Client: Which surface of the target does the binder cover?

Consultant: A helix near the C-terminus of YwqN, an NAD(P)H-dependent FMN-containing oxidoreductase, along with a neighboring strand and loops.

Client: The target sequence is: MKIAVVLGTSKTDGSTRDLISQFVDQTQAKVFDLLDYKLSYYDSFHENRNDDFIPLIRMLNRYDHIVFASPVYWYAMSAQLKVFFDRLSDLLTIEKSLGRKLEGKEISVLATGYGQELPECFIEPFKLTADYMNLVFRGFGYLPVDEDEDLARVHAIAQWFSESICHESVD

The starting minibinder is: QEVLEEKAKKVVEEMKRFFKNMGKEPKNKEEFLNLLKKKLARSFLDHYLKKEGVTEEEFLKAV

Predicted structure:
């Protein structure tokens, strides 16, 4: 199974990046850091159609499973990831055939945050988007960040999550 | 005795939170104990038992 990570976070967010680093060490997933791509806000006239969004989607089509990685910011996905999600509307309008090629792919979510538990409202947009676009939502993992957190916890969560998405399809 | 009981309960809560945060929230004690049979759950449990100075026997009493 080929795994991609779409990483939507700020340059200085160490927690999400550390979690993803551990996940990559275990899965050899390819990371697509959204900060490396020229992605502008959704435009209903599609005047930004020649930025990096469409090429990024073509690259993601090479993968069987896409992990969306984001901190929890104000109960929701990061601004970086939200821009990517808004741009999915291009796949329903000007790039319909490219959007249909995503159908049947699996998605899951890795999140970090200061709360002890992931807010339910954080995950719902991912589930609903997956349903609408005919993607298979495989689940989520959440790393609560606190002052006493060490790398052993980060490693354990990354390892559990990687085995869950790799083995649950066989179960 | 009371301090150890509190620490054991803390480990139980950490494991419950770990499973919830992975979308695997057990519905009852039996499901919780079954999840603990997985190799990775055992590794994570062993880490917290060592950190809190709690034996597996004390942990199981708190479940």
């Amino acid at each position: 199974m080929k795994i991609a990570v779409v990483l939507g976070t700020s340059k200085t967010d160490g927690s999400t990046r550390d979690l993803i680093s551990q996940f990559v060490d275990q899965t050899q997933a390819k990371v697509f850091d959204l900060l490396d791509y020229k992605l502008s806000y959704y435009d209903s006239f599609h005047e930004n159609r020649n930025d990096d969004f469409i090429p990024l989607i073509r690259m993601l089509n090479r993968y069987d499973h896409i992990v969306f990685a984001s901190p929890v910011y104000w109960y929701a996905m990061s601004a970086q990831l939200k821009v990517f999600f808004d741009r999915l509307s291009d796949l329903l309008t000007i790039e319909k055939s490219l959007g249909r090629k995503l159908e049947g792919k699996e998605i899951s979510v890795l999140a970090t945050g200061y709360g002890q538990e992931l807010p339910e409202c954080f995950i719902e947009p991912f589930k609903l988007t997956a349903d609408y676009m005919n993607l298979v939502f495989r689940g989520f993992g959440y790393l609560p960040v606190d002052e006493d957190e060490d790398l052993a916890r980060v490693h354990a969560i990354a390892q559990w999550f990687s085995e869950s998405i790799c083995h649950e399809s066989v179960d | 005795q009371e301090v150890l009981e509190e620490k054991a309960k803390k480990v139980v809560e950490e494991m419950k939170r770990f499973f919830k945060n992975m979308g695997k929230e057990p519905k009852n004690k039996e499901e919780f104990l079954n999840l603990l049979k997985k190799k990775l759950a055992r590794s994570f449990l062993d880490h917290y038992l060592k950190k809190e100075g709690v034996t597996e026997e004390e942990f199981l009493k708190a479940v």

Consultant: That design has no reliably predicted binding position, and it is our initial reference, the best design so far. All structures and outcomes here come from prediction, not measurement, so real binding may differ.

Client: The first candidate swaps M22L in the binder's first helix, K38R in a loop and F44Y in its third helix. How does it fare?

Consultant: It is computed to be strongly favorable and becomes the reference. A defined pose appears, with binder Leu22 against the target's Ile157, Trp160 and Phe161. Binder Arg38 also lies against Trp160, and Tyr44 covers the target's Ala152, Arg153 and Ala156. Burying this largely nonpolar surface plausibly helps, though no single swap can take the credit.

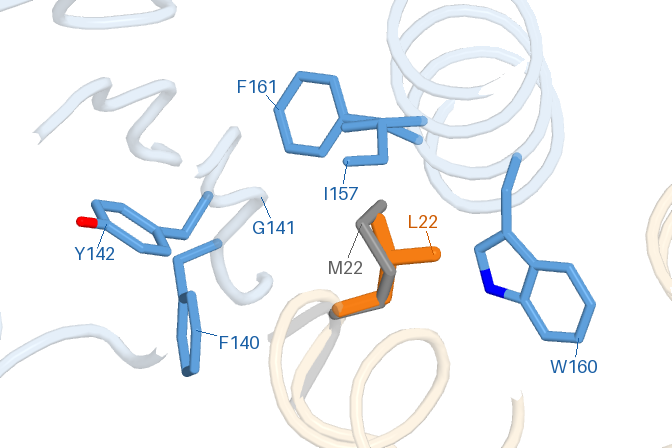
M22L near target Ile157, Trp160 and Phe161, with the old side chain gray, the new one orange and target residues blue. Throughout, dashed lines are the polar contacts of just the one model drawn; the description keeps to bonds found in a majority of the models.

Client: What about E14K, in the first helix?

Consultant: That swap is computed to be strongly unfavorable. Binder Glu14 forms a salt bridge with target Arg153, and with lysine the pose becomes uncertain. Turning attraction into repulsion is the likely cause.

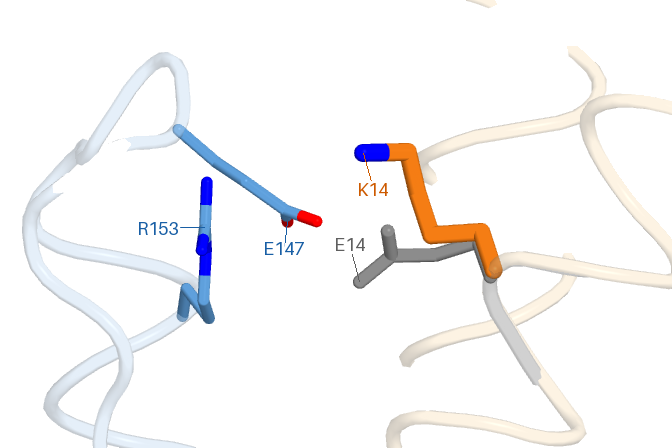
E14K with target Glu147 and Arg153.

Client: And L35Y, in the second helix?

Consultant: It is computed to be unfavorable. Binder Leu35 rests on target Trp160, whereas tyrosine only grazes it. The longer, flatter side chain probably fits this spot less well.

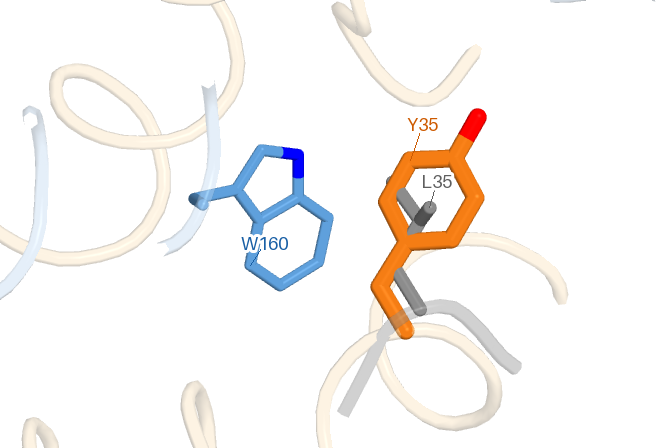
L35Y beside target Trp160.

Client: How do L22T, Y48L and K51L do together?

Consultant: The combination is computed to be strongly unfavorable. Binder Thr22 touches and hydrogen-bonds to target Trp160 but gives up Ile157 and Phe161. In the binder's third helix, Leu48 lacks tyrosine's hydrogen bonds to target Asp150 and Arg153, and Leu51 lacks lysine's salt bridge to Asp150. Binder Leu40 gains contact with target Glu163, and the blame cannot be divided among the swaps.

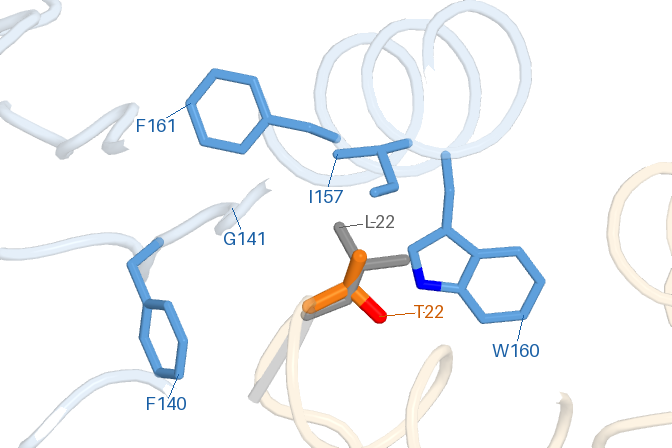
L22T near target Ile157, Trp160 and Phe161.

Client: What happens with E14K, L22D and L35H?

Consultant: This candidate is computed to be strongly unfavorable, with no dependable pose. E14K is damaging alone, and the other swaps put polar groups where binder leucines cover target Trp160. Burying an aspartate there would probably be costly.

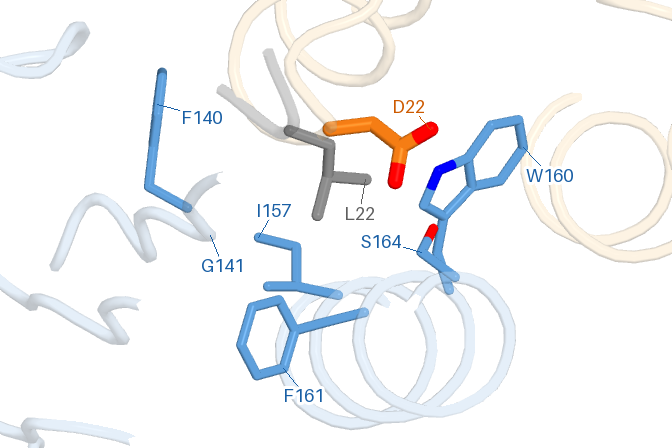
L22D near target Ile157, Trp160 and Phe161, with the variant laid onto the earlier design's pose.

Client: And L22A by itself?

Consultant: The effect is computed to be strongly unfavorable. Binder Ala22 still touches target Trp160 but no longer reaches Ile157 or Phe161. Since alanine is nonpolar too, the position seems to need leucine's bulk as well as its hydrophobicity.

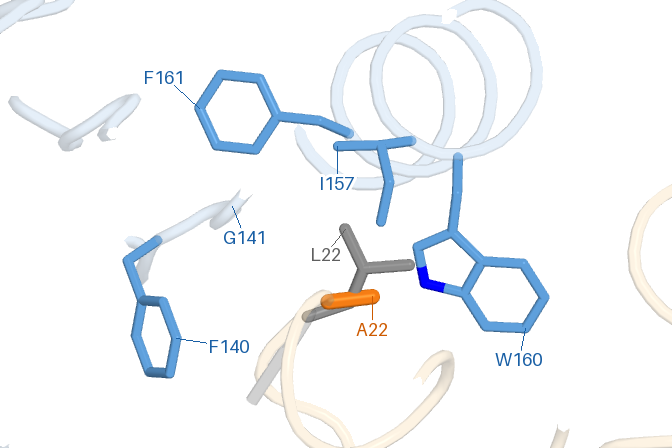
L22A near target Ile157, Trp160 and Phe161.

Client: What about F18D, R38M and Y44W?

Consultant: Together they are computed to be strongly unfavorable, and the model cannot place the binder with confidence. In the reference, Phe18 of the first helix covers target Ala156, Ile157 and Trp160, a poor setting for a charge. The packing of binder Arg38 and Tyr44 is at stake too, so the cause stays open.

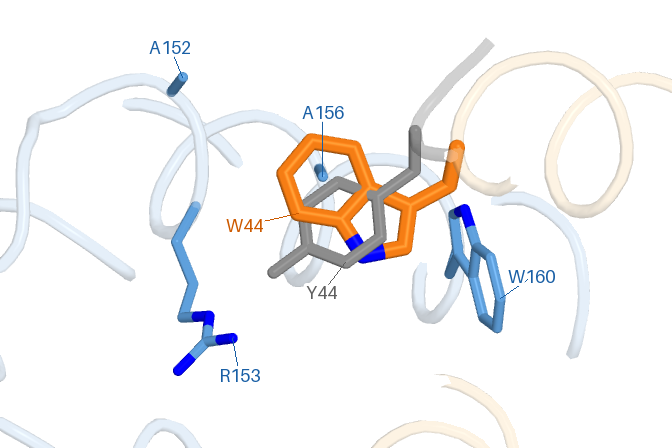
Y44W with target Ala152, Arg153, Ala156 and Trp160.

Client: How about K20L, Y44H and K51R?

Consultant: That set is computed to be strongly unfavorable, leaving the pose unresolved. Leucine cannot make the salt bridge from binder Lys20 to target Glu117, and histidine offers less surface than Tyr44 to the target helix. Arg51 keeps the charge that pairs with target Asp150, but its own effect is unknown.

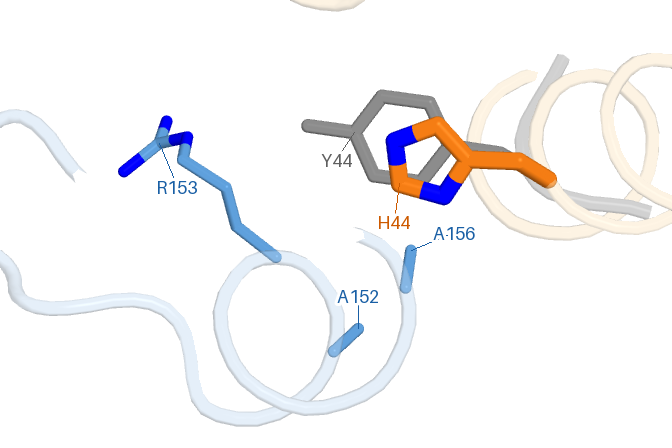
Y44H with target Ala152, Arg153 and Ala156.

Client: And F19L, L40V and Y44W?

Consultant: They are computed to be strongly unfavorable. Binder Leu19 keeps phenylalanine's contact with target Trp160, and Val40 adds Ala156 to its target partners Gln159 and Trp160. But binder Trp44 loses Ala156, while Leu22, Leu35 and His47 lose the target's Phe161, Trp160 and Ala152, respectively. The altered shapes may loosen the overall fit.

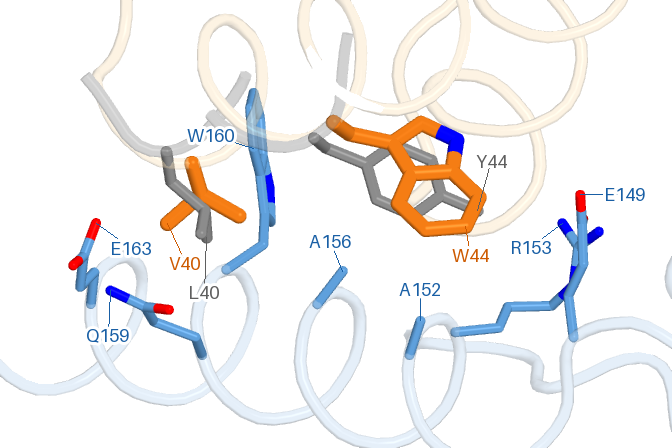
L40V and Y44W near target Ala152, Arg153, Ala156, Gln159 and Trp160.

Client: What do F18Y, F19W and L40F give?

Consultant: The result is computed to be unfavorable. The pose changes, and all three positions leave target Trp160. Binder Tyr18 hydrogen-bonds to the target's Asp18 and the backbone of its Ser21, while binder Trp19 has no lasting partner. Binder Phe40 meets target Asp18, Gln22, Asp150, Leu151 and Val154. The larger side chains may not fit the original site.

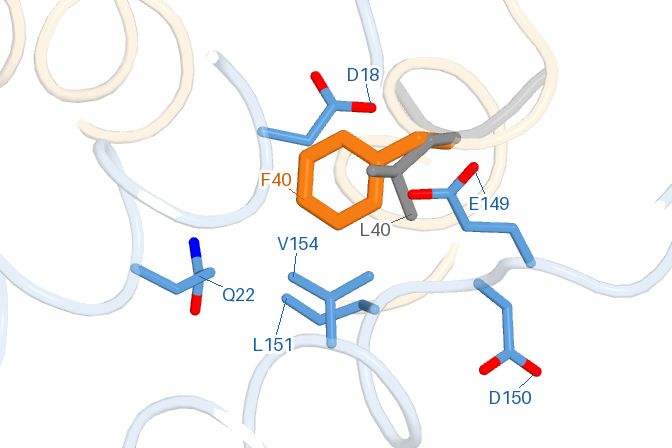
L40F near target Asp18, Gln22, Asp150, Leu151 and Val154, with the old binder laid onto the new pose.

Client: What about N34R in the second helix, L40P in the third and F59V in the fourth?

Consultant: This candidate is computed to be favorable, so it replaces the reference. Binder Pro40 keeps target Gln159 and Trp160 and adds Glu163, while nearby Arg38 gains hydrogen bonds to the target's Ser164 and Trp160 backbone. Binder Leu22 loses target Phe161, and His47 and Lys51 lose their polar bonds to target Asp150. Proline may steady the start of its helix, but positions 34 and 59 could also contribute, despite lacking consistent target contact before or after.

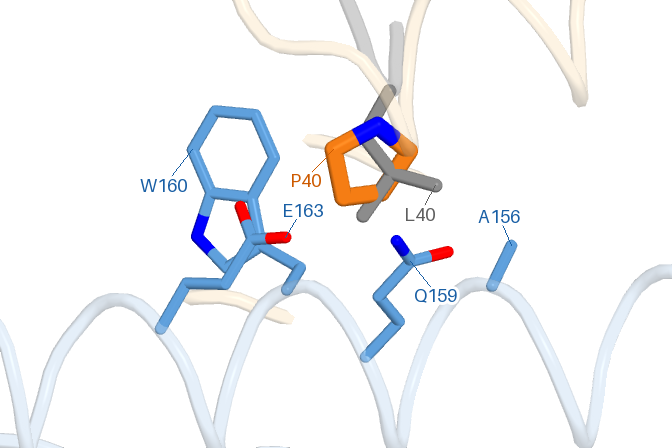
L40P with target Ala156, Gln159, Trp160 and Glu163.

Client: On that reference, how do F18Y, G23F and Y48H do?

Consultant: They are computed to be strongly unfavorable, and no convincing pose remains. Binder Tyr18 brings a hydroxyl to a nonpolar patch, Phe23 replaces a flexible loop glycine that skims target Phe140, and His48 shortens the side chain bonded to target Asp150 and Arg153. Any of these could be responsible.

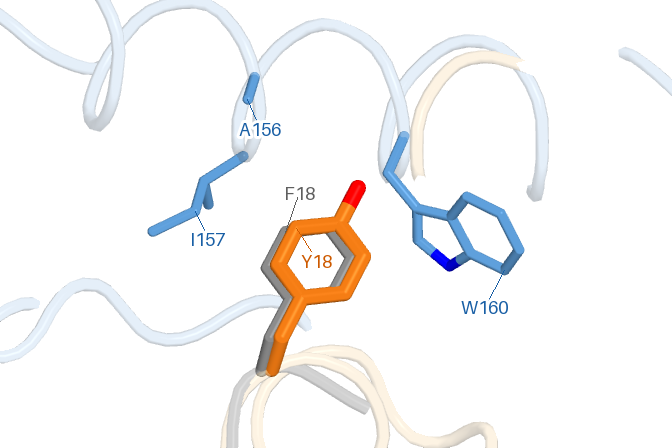
F18Y with target Ala156, Ile157 and Trp160.

Client: And Y44K alone?

Consultant: It is computed to be strongly unfavorable. Binder Tyr44 lies along the target helix and hydrogen-bonds to Arg153, whereas lysine sets a positive charge beside that arginine. Binder Pro40 trades target Glu163 for Ala156, Glu14 loses its salt bridge, and Phe18 comes off target Trp160. Repulsion and lost ring packing probably both matter.

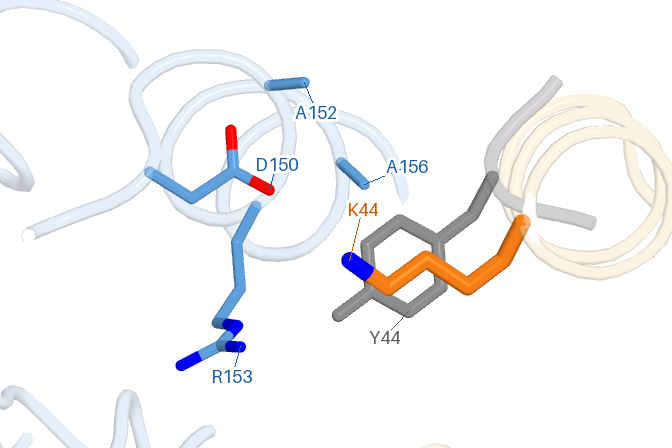
Y44K with target Asp150, Ala152, Arg153 and Ala156.

Client: What does E25P do, in the loop after the first helix?

Consultant: That swap is computed to be unfavorable. Neither side chain stays in touch with the target, yet binder Lys24 loses contact with target Trp160, and Arg38 loses its bond to that residue's backbone. Proline may reshape the loop and shift its neighbors.

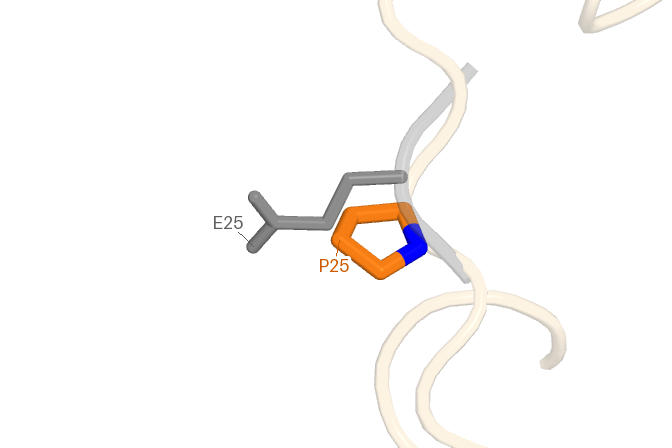
E25P, with no target residue close enough to be drawn.

Client: How about K24R, A41S and K51M?

Consultant: The trio is computed to be strongly unfavorable. Binder Arg24 stays on target Trp160 and gains a salt bridge to Glu168, but Ser41 only brushes the tryptophan that alanine sits against. Binder Arg38 loses both hydrogen bonds, and position 51 has no persistent partner either way. A looser hold around Trp160 may outweigh the new charge pair.

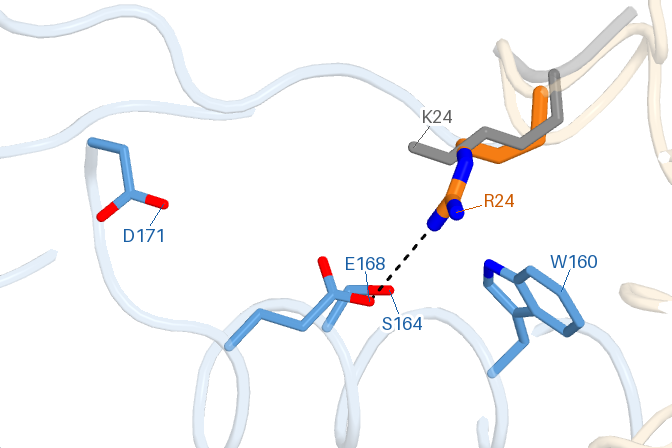
K24R with target Trp160, Ser164, Glu168 and Asp171.

Client: And K20W, in the first helix?

Consultant: The change is computed to be unfavorable. Binder Trp20 lies against target Glu117 and Glu120 but cannot make lysine's salt bridge. Binder Asn21, Pro40 and Tyr44 gain contacts, while Glu14, Arg17 and Arg38 lose polar bonds to the target's Arg153, Gln116 and Trp160 backbone, respectively. This acidic loop appears to prefer a positive charge to extra bulk.

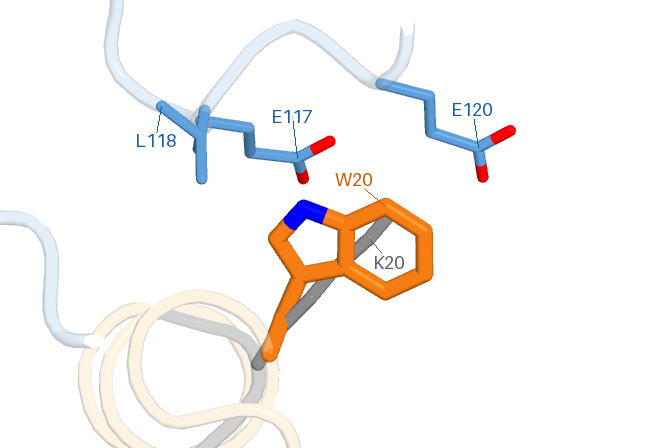
K20W with target Glu117, Leu118 and Glu120.

Client: What about F18I, R38E and A41M?

Consultant: That candidate is computed to be strongly unfavorable, without a trustworthy pose. All three binder positions touch target Trp160 in the reference. Isoleucine removes an aromatic ring, glutamate reverses the charge of a hydrogen-bonding arginine, and methionine may crowd alanine's space, though their effects cannot be separated.

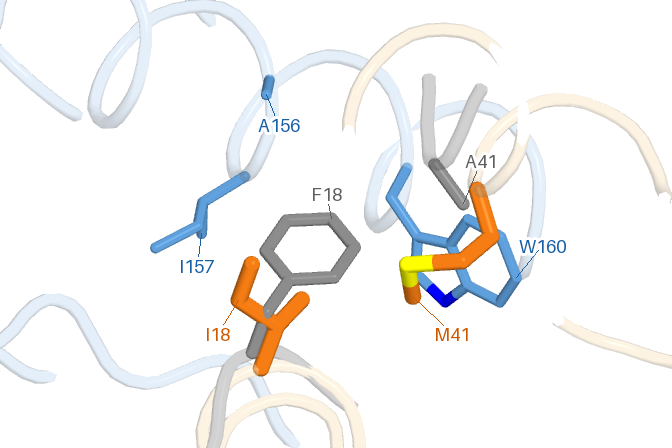
F18I and A41M with target Ala156, Ile157 and Trp160.

Client: And Y48L by itself?

Consultant: It is computed to be favorable and becomes the reference. Binder Leu48 makes no regular target contact, so tyrosine's hydrogen bonds to target Asp150 and Arg153 disappear, as does the bond from binder Tyr44 to Arg153. In exchange, binder His47 touches and hydrogen-bonds to Asp150, and Pro40 reaches target Ala156. The third helix may simply settle better. This suggests that Y48L is not the culprit in its earlier combination, although the reference there differs.

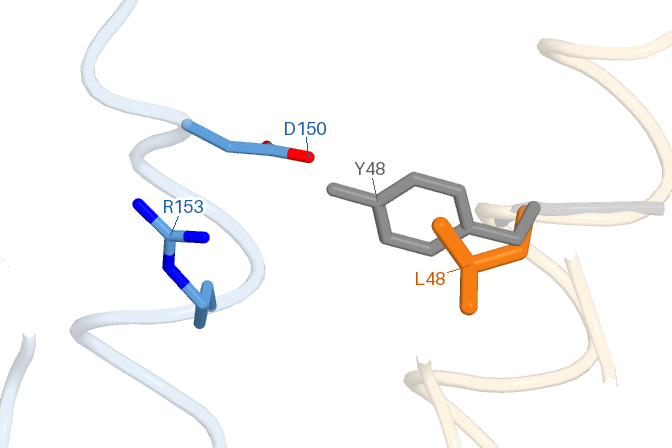
Y48L with target Asp150 and Arg153.

Client: Which design is best overall?

Consultant: The one carrying M22L, N34R, K38R, L40P, F44Y, Y48L and F59V. Against the start it is computed to be strongly favorable, with a confidently predicted interface.

Its sequence is: QEVLEEKAKKVVEEMKRFFKNLGKEPKNKEEFLRLLKRKPARSYLDHLLKKEGVTEEEVLKAV

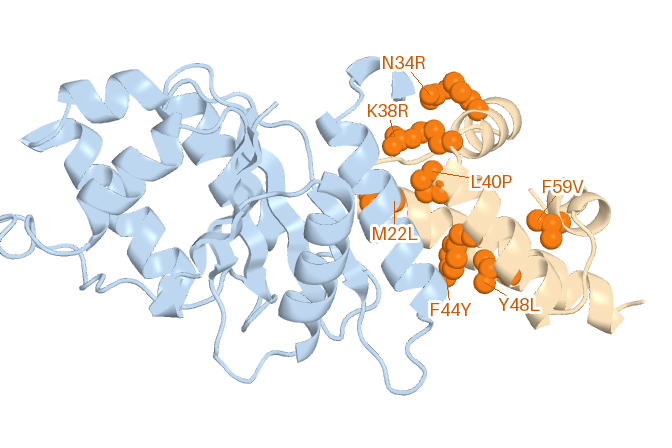
The whole final complex, with the target pale blue, the binder pale orange and side chains that differ from the start as orange spheres.

Client: So what does this target want from a binder?

Consultant: The predictions favor a close enclosure of target Trp160: aromatic Phe18 and Phe19, leucines at binder positions 22 and 35, small Ala41, Pro40, and long-chained Lys24 and Arg38, with the arginine also bonding to the target's Ser164 and Trp160 backbone. Further along, binder Tyr44 supplies a ring over target Ala152, Arg153 and Ala156. Single swaps support positions 22, 35 and 44, while the others rest on contacts and combined changes.

Around that core, they favor complementary charge: binder Glu14 for target Arg153, and Lys20 for target Glu117. Binder His47 and Lys51 meet target Asp150 in the final model, while position 48 does better with leucine than with a hydrogen-bonding tyrosine.

They disfavor positive charge beside target Arg153, shrinking binder Leu22, tyrosine at 35, tryptophan at 20 and proline at 25. Polar replacements around Trp160 also fare poorly, and a new hydrogen bond or salt bridge seems worth little if it comes at the cost of that packing.